# An antibody Fv against an ApeI dehydratase-like protein

The binder covered a patch of strands and adjoining loops on an ApeI dehydratase-like domain-containing protein from Pseudomonadota. Much of this surface was polar or charged, with a leucine and an isoleucine set among arginine, glutamate and threonine residues.

Target sequence: MSLPDAQLIEHGDTAVRLRILAEAGLVHFQGHFPGTPILPGVAQVDWAIRFAQQYFSPAGSCERIEALKFNDRVLPGETLELRLDWSADKATLRFAYTADGQAKSSGKVVFNP

Starting Fv: VH: QVQLQESGPGLVKPSETLSLTCTVSGFSVSSATVHWVRQAPGKGLEWLGVIDHQRRTNYNTPFTSRLTISVDTSKNQFSLKLSSVTAADTAVYYCAREKNSALGHWGQGTLVTVSS VL: EIVLTQSPDFQSVTPKEKVTITCRASQSVKKFFHWYQQKPDQSPKLLIKHASELESGIPSRFSGSGSGTDFTLTINSLEAEDAATYYCQQTYSTIWTFGQGTKLEIK

Binder residues carry H: for the heavy chain or L: for the light chain, and target residues have no prefix. Numbering is sequential along each chain, without an antibody scheme. At the start, the light chain lay over Gln7, Arg19 and Leu21, while the heavy chain reached Arg17, the strand from Glu78 to Glu81 and the loop around Gly101.

All structures and outcomes here were computed rather than measured, with effects on binding predicted from modelled interfaces. Each round made one mutation in the current lead, initially the starting Fv, and was judged against it.

## Round 1: L:S93Q

With L:S93Q the design ranked about the same, and the starting Fv remained the current lead. L:Ser93 in CDR-L3 only grazed Gln7, and glutamine did no more despite its longer reach.

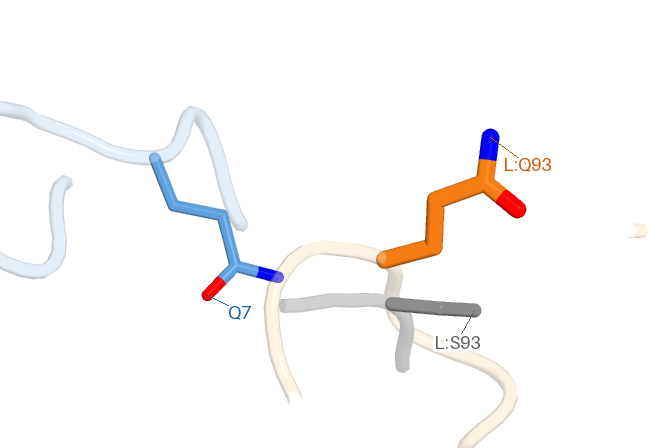
L:S93Q beside Gln7, with the old side chain in gray, the new one in orange and the target in blue. Here and below, any dashes link polar atoms that lie close in one sampled model; some don't hold up in repeat predictions, and the text doesn't count them.

## Round 2: H:N100D

H:N100D weakened the modelled interaction and was dropped. H:Asn100 in CDR-H3 had rested against Glu78, hydrogen bonding through its backbone to Thr79 and the target's Asp100, and through its side chain to the Thr79 backbone. The aspartate could not be placed reliably, so any explanation is tentative. It lacks the amide's hydrogen-bond donor, and its charge may have been unwelcome near two acidic target residues.

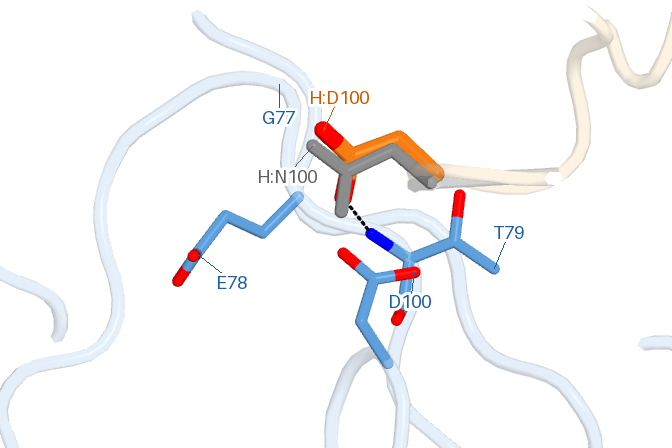
H:N100D with target residues Gly77, Glu78, Thr79 and Asp100.

## Round 3: L:F32W

L:F32W ranked higher and became the current lead. In CDR-L1, L:Phe32 had lain against Arg19 and Leu21, and tryptophan kept both while extending to Ile20 and Thr79. The broader indole ring probably covered these strands more fully, enough to outweigh the accompanying loss of a salt bridge between L:Lys31 and Glu23.

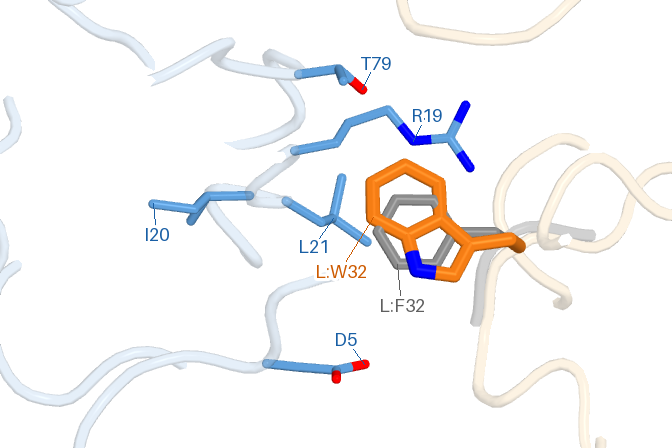
L:F32W with Asp5, Arg19, Ile20, Leu21 and Thr79 of the target.

## Round 4: H:H53Y

The modelled interaction got stronger with H:H53Y, which was carried forward alongside L:Trp32. H:His53 in CDR-H2 had sat against Gly101. Tyrosine preserved that contact and added hydrogen bonds to Glu81 and Thr98. A glycine leaves room for a ring to approach the backbone, and the hydroxyl's reach to polar neighbors may have helped, although those bonds did not persist in every model.

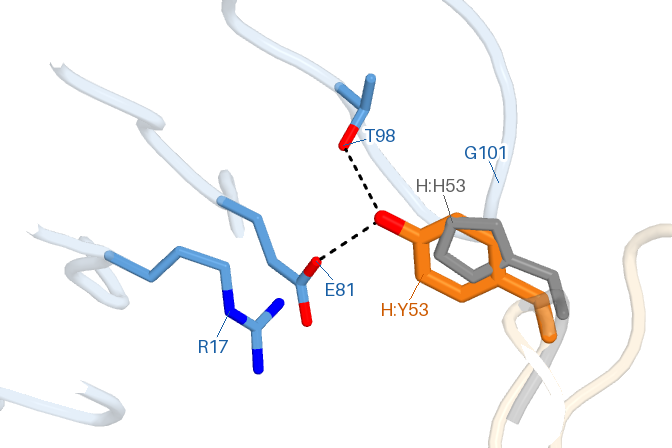
H:H53Y among target residues Arg17, Glu81, Thr98 and Gly101.

## Round 5: L:T91V

L:T91V ranked far higher and joined the two earlier mutations in the current lead. This CDR-L3 residue made a backbone hydrogen bond to Arg19 both before and after, so the contacts did not explain the gain. Valine resembles threonine in shape but has a methyl in place of the hydroxyl, which might have improved packing within the antibody.

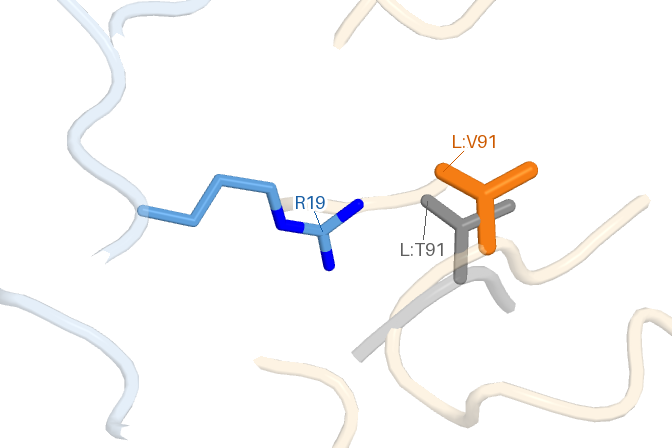
L:T91V next to the target's Arg19.

## Round 6: L:W32F

Restoring phenylalanine through L:W32F lowered the ranking, so tryptophan stayed. The smaller ring held on to Arg19 and Leu21 but exchanged Ile20 and Thr79 for Asp5 and Ala6, while L:His50 gained a hydrogen bond to Thr79. These new contacts apparently did not make up for the indole's fit, in agreement with round 3.

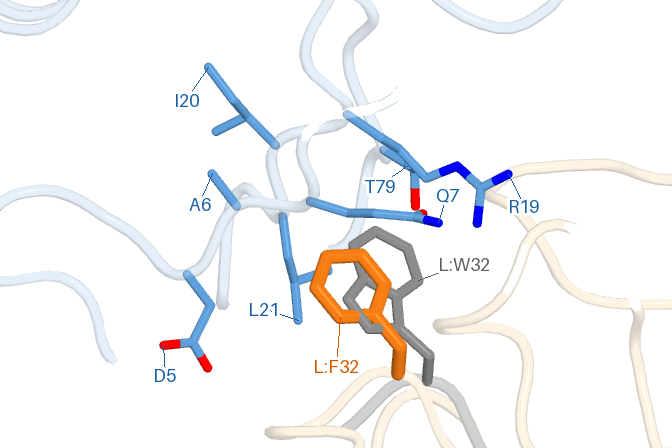
L:W32F with target residues Asp5 to Gln7, Arg19 to Leu21, and Thr79.

## Round 7: H:S31T

H:S31T left the ranking essentially unchanged and was not kept. H:Ser31 in CDR-H1 had hydrogen bonded to Gln102, whereas threonine merely brushed Asp100, Gly101 and Gln102 of the target. That bond seemed to be worth little, as often happens when water can supply an alternative partner.

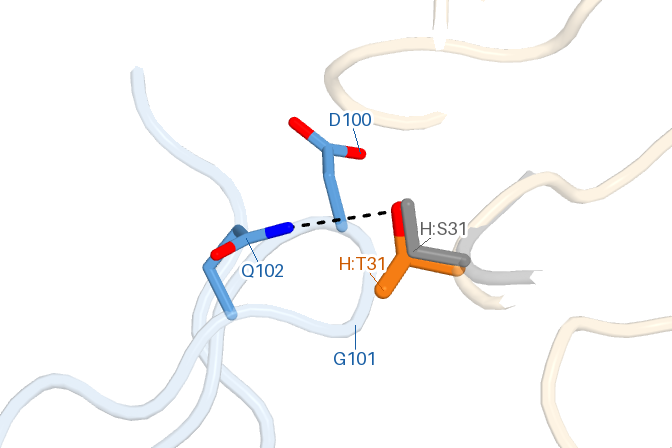
H:S31T beside the target's Asp100, Gly101 and Gln102.

## Round 8: L:H50L

L:H50L made the modelled interaction much weaker and was rejected. Both histidine and leucine at this CDR-L2 position leaned on Leu21. Elsewhere, H:Asn100 lost its backbone hydrogen bond to Thr79, although H:Tyr53 gained a bond to Thr98 and H:Arg56 picked up packing with Arg17 and a salt bridge to Glu81. A branched aliphatic side chain may have fitted poorly where the flat, polar ring had been, but these mixed changes did not establish a cause.

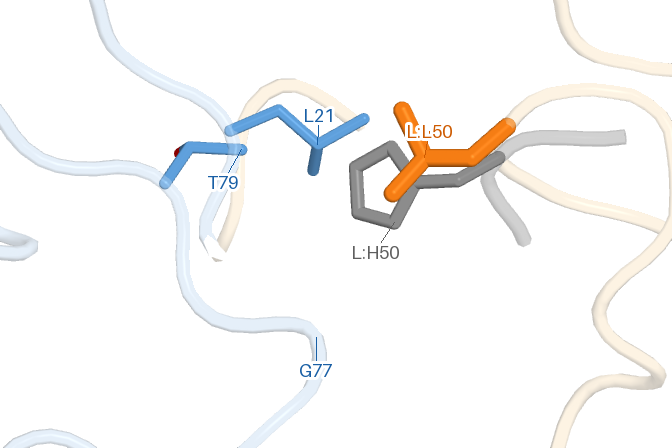
L:H50L with target residues Leu21, Gly77 and Thr79.

## Round 9: L:E53S

The L:E53S variant ranked about level with the current lead, which was retained. L:Glu53 in CDR-L2 had made only a glancing contact with Gly77, and serine had no consistent partner on the target. The negative charge appeared to matter little at this edge of the interface.

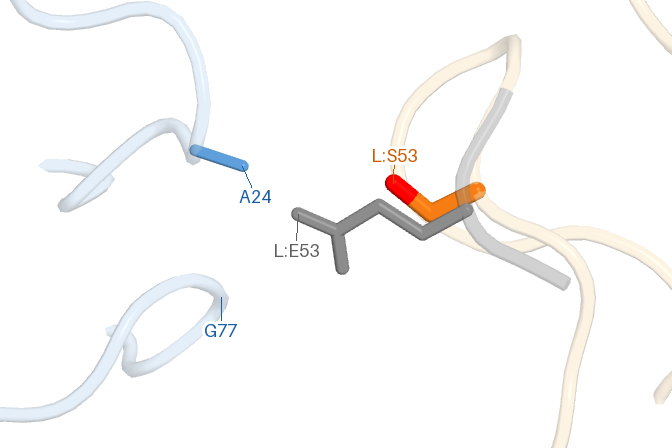
L:E53S with Ala24 and Gly77 of the target.

## Round 10: H:Q54Y

H:Q54Y ranked lower and was set aside. H:Gln54 in CDR-H2 had no lasting contact with the target, and tyrosine just skimmed Glu81 and Thr98. Nearby, H:Ser31 settled against Gly101, and H:Tyr53 gained a hydrogen bond to Thr98 and packing with the target's Asp100. These additions did not account for the decline, though the bulky ring had found little to rest on.

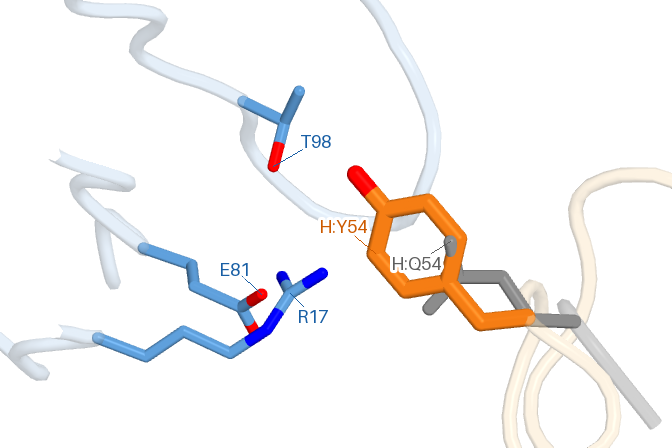
H:Q54Y with target residues Arg17, Glu81 and Thr98.

## Round 11: H:K99I

The modelled interaction held steady after H:K99I, and the current lead kept its lysine. H:Lys99 in CDR-H3 had lain against the target's Asp100, which isoleucine scarcely reached. Despite their opposite charges, lysine and aspartate had shown no salt bridge, which may be why removing the charge made so little difference.

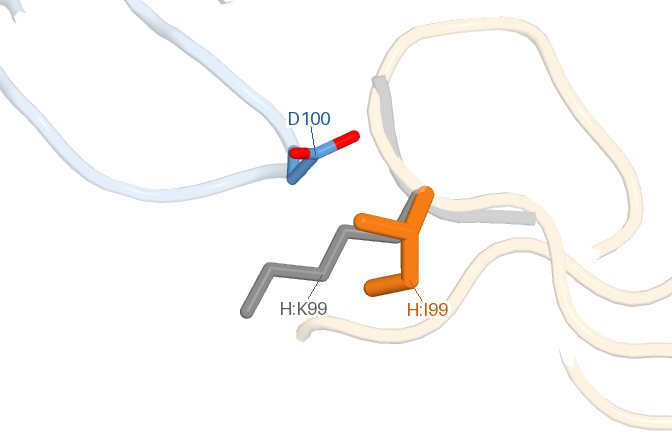
H:K99I beside the target's Asp100.

## Round 12: L:H50Y

With L:H50Y the design ranked far lower, and histidine was retained. Tyrosine maintained the Leu21 contact and added a hydrogen bond to Thr79. Bonds also appeared from H:Tyr53 to Thr98 and from L:Trp32 to Asp5, but L:Tyr92 lost its packing against Gln7. The larger ring may have shifted how the light chain sat. Taken with the leucine result, this suggested that contact with Leu21 alone was insufficient.

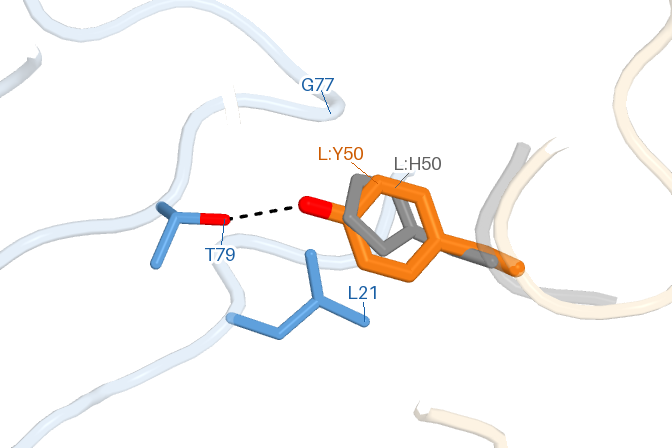
L:H50Y near Leu21, Gly77 and Thr79 of the target.

## Round 13: L:H50D

L:H50D sharply weakened the modelled interaction and was discarded. Aspartate still touched Leu21, but the packing of L:Tyr92 against Gln7 again disappeared. Meanwhile H:Arg56 gained contact with Arg17 and a salt bridge to Glu81, and H:Ser101 hydrogen bonded to Arg19. A carboxylate is a poor partner for leucine, yet charge could not explain all three replacements. More likely, histidine's combination of size, flatness and polarity suited the site.

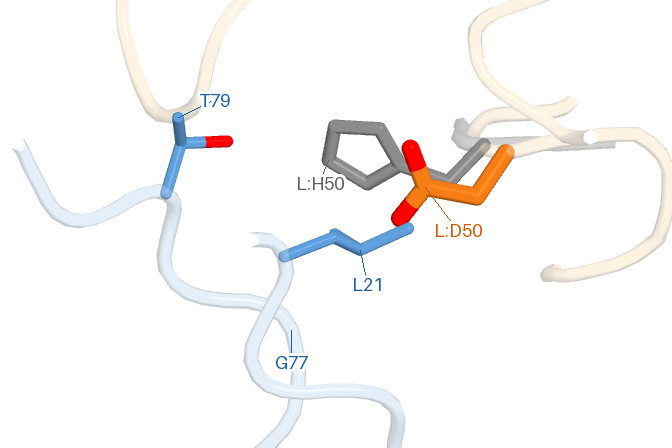
L:H50D with target residues Leu21, Gly77 and Thr79.

## Round 14: H:R56K

H:R56K made no appreciable difference to the ranking and was not adopted. In the current lead, H:Arg56 of CDR-H2 sat near the similarly charged Arg17, while lysine made no regular target contact. Arginine's salt bridge to Glu81 had come and gone between models, so its attractive and repulsive contacts may have roughly cancelled.

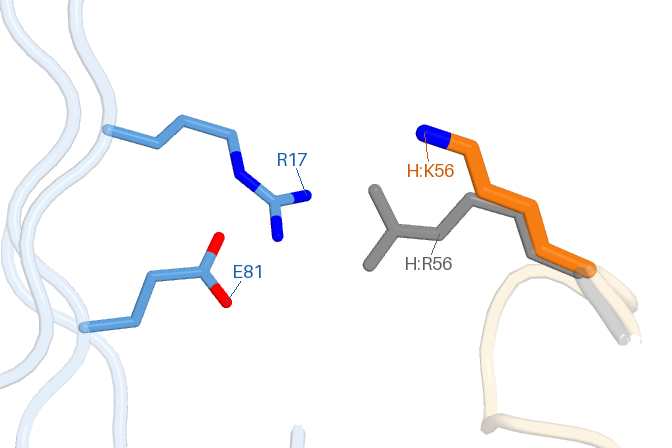
H:R56K with the target's Arg17 and Glu81.

## Round 15: L:Y92P

The ranking fell steeply with L:Y92P, so tyrosine stayed. L:Tyr92 in CDR-L3 had rested on Gln7 and used its backbone to hydrogen bond with Gln7 and Arg19. Proline kept only the Arg19 bond. Gln7 instead met L:Trp32 and the backbone of L:Val91, and H:Tyr53 bonded to Thr98. Proline removes both the aromatic ring and the backbone NH while restricting the loop's shape, and any of these could have contributed.

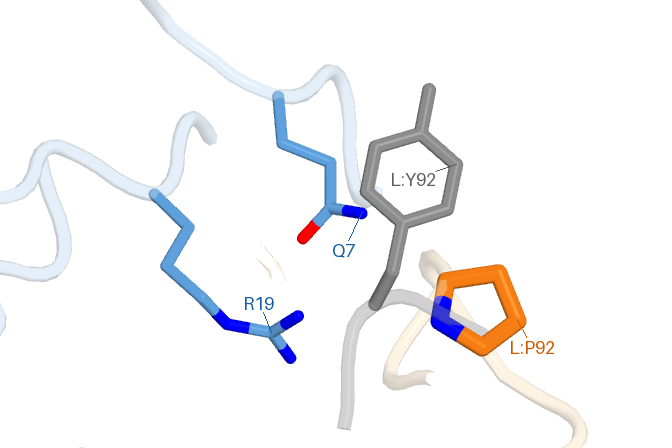
L:Y92P beside target residues Gln7 and Arg19.

## Round 16: L:W32Y

L:W32Y gave a much weaker modelled interaction and was not carried forward. Tyrosine lay against Arg19 and Leu21 and hydrogen bonded to the Leu21 backbone, but gave up Ile20 and Thr79. H:Asn100 also lost its packing with Glu78, while H:Tyr53 gained the Thr98 bond. The drop exceeded that for phenylalanine, perhaps because accommodating the hydroxyl added a cost to that of the smaller ring.

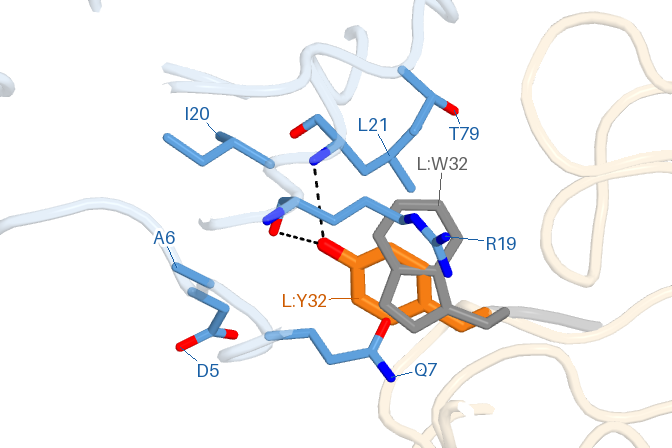
L:W32Y with Asp5 to Gln7, Arg19 to Leu21, and Thr79 of the target.

## Round 17: H:E98D

H:E98D ranked far lower, leaving the current lead in place. H:Glu98 in CDR-H3 had only marginal contact with the target's Asp100, whereas aspartate brought its negative charge close to that acidic residue. H:Ser101 also lost both its hydrogen bond and its packing with Thr79, bonding to Arg19 instead. Shortening the side chain may thus have introduced repulsion and rearranged the loop.

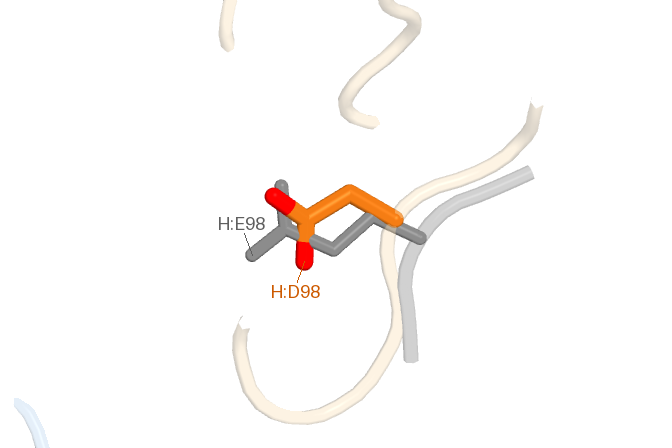
H:E98D, with no target residue near enough to be drawn.

## Round 18: L:W32T

The modelled interaction became far weaker with L:W32T, and the mutation was rejected. Threonine had no well-defined placement, so its contacts could not be interpreted. Such a small side chain presumably could not span Arg19, Ile20, Leu21 and Thr79 as tryptophan had.

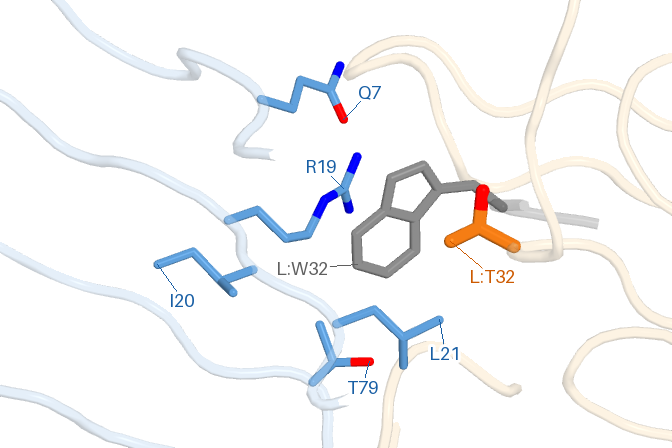
L:W32T with target residues Gln7, Arg19, Ile20, Leu21 and Thr79.

## The final design

The best design overall was the one from round 5, carrying L:F32W, H:H53Y and L:T91V. It ranked far higher than the start, and its interface was predicted with confidence.

Final Fv: VH: QVQLQESGPGLVKPSETLSLTCTVSGFSVSSATVHWVRQAPGKGLEWLGVIDYQRRTNYNTPFTSRLTISVDTSKNQFSLKLSSVTAADTAVYYCAREKNSALGHWGQGTLVTVSS VL: EIVLTQSPDFQSVTPKEKVTITCRASQSVKKWFHWYQQKPDQSPKLLIKHASELESGIPSRFSGSGSGTDFTLTINSLEAEDAATYYCQQVYSTIWTFGQGTKLEIK

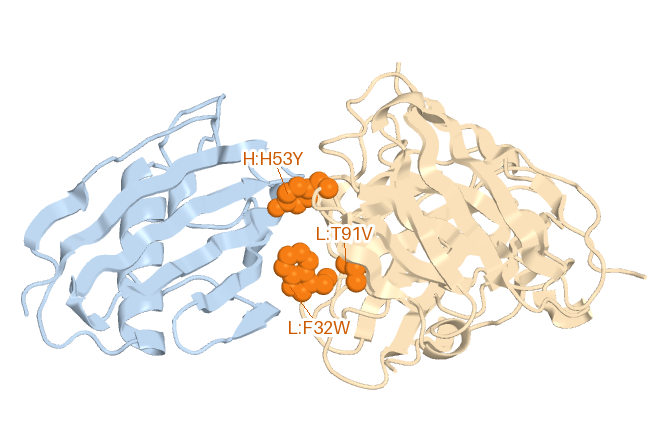
The whole final complex, with the target in pale blue, the binder in pale orange and the side chains that differ from the start as orange spheres.

## What this target wanted from a binder

The predictions favored a close light-chain fit over Gln7 and the strand from Arg19 to Leu21. At L:32 they preferred tryptophan, whose broad ring also reached Thr79, and at L:50 they preferred histidine against Leu21. Valine ranked well above threonine at L:91, and L:Tyr92 supplied both packing and backbone hydrogen bonds, although it was compared only with proline.

On the heavy chain, the predictions favored tyrosine at H:53 against Gly101 and a CDR-H3 that held Thr79 through neutral H:Asn100 and H:Ser101, with glutamate retained at H:98. Positions H:31, H:56, H:99, L:53 and L:93 each tolerated the one substitution tried, without benefit.

The changes to avoid, by these predictions, were smaller side chains at L:32, leucine, tyrosine or aspartate at L:50, proline at L:92, tyrosine at H:54, and aspartate at H:98 or H:100 near the target's acidic residues. Several variants gained hydrogen bonds or salt bridges and still ranked far lower, so preserving the fit on the strands appeared to matter more than adding polar contacts around them.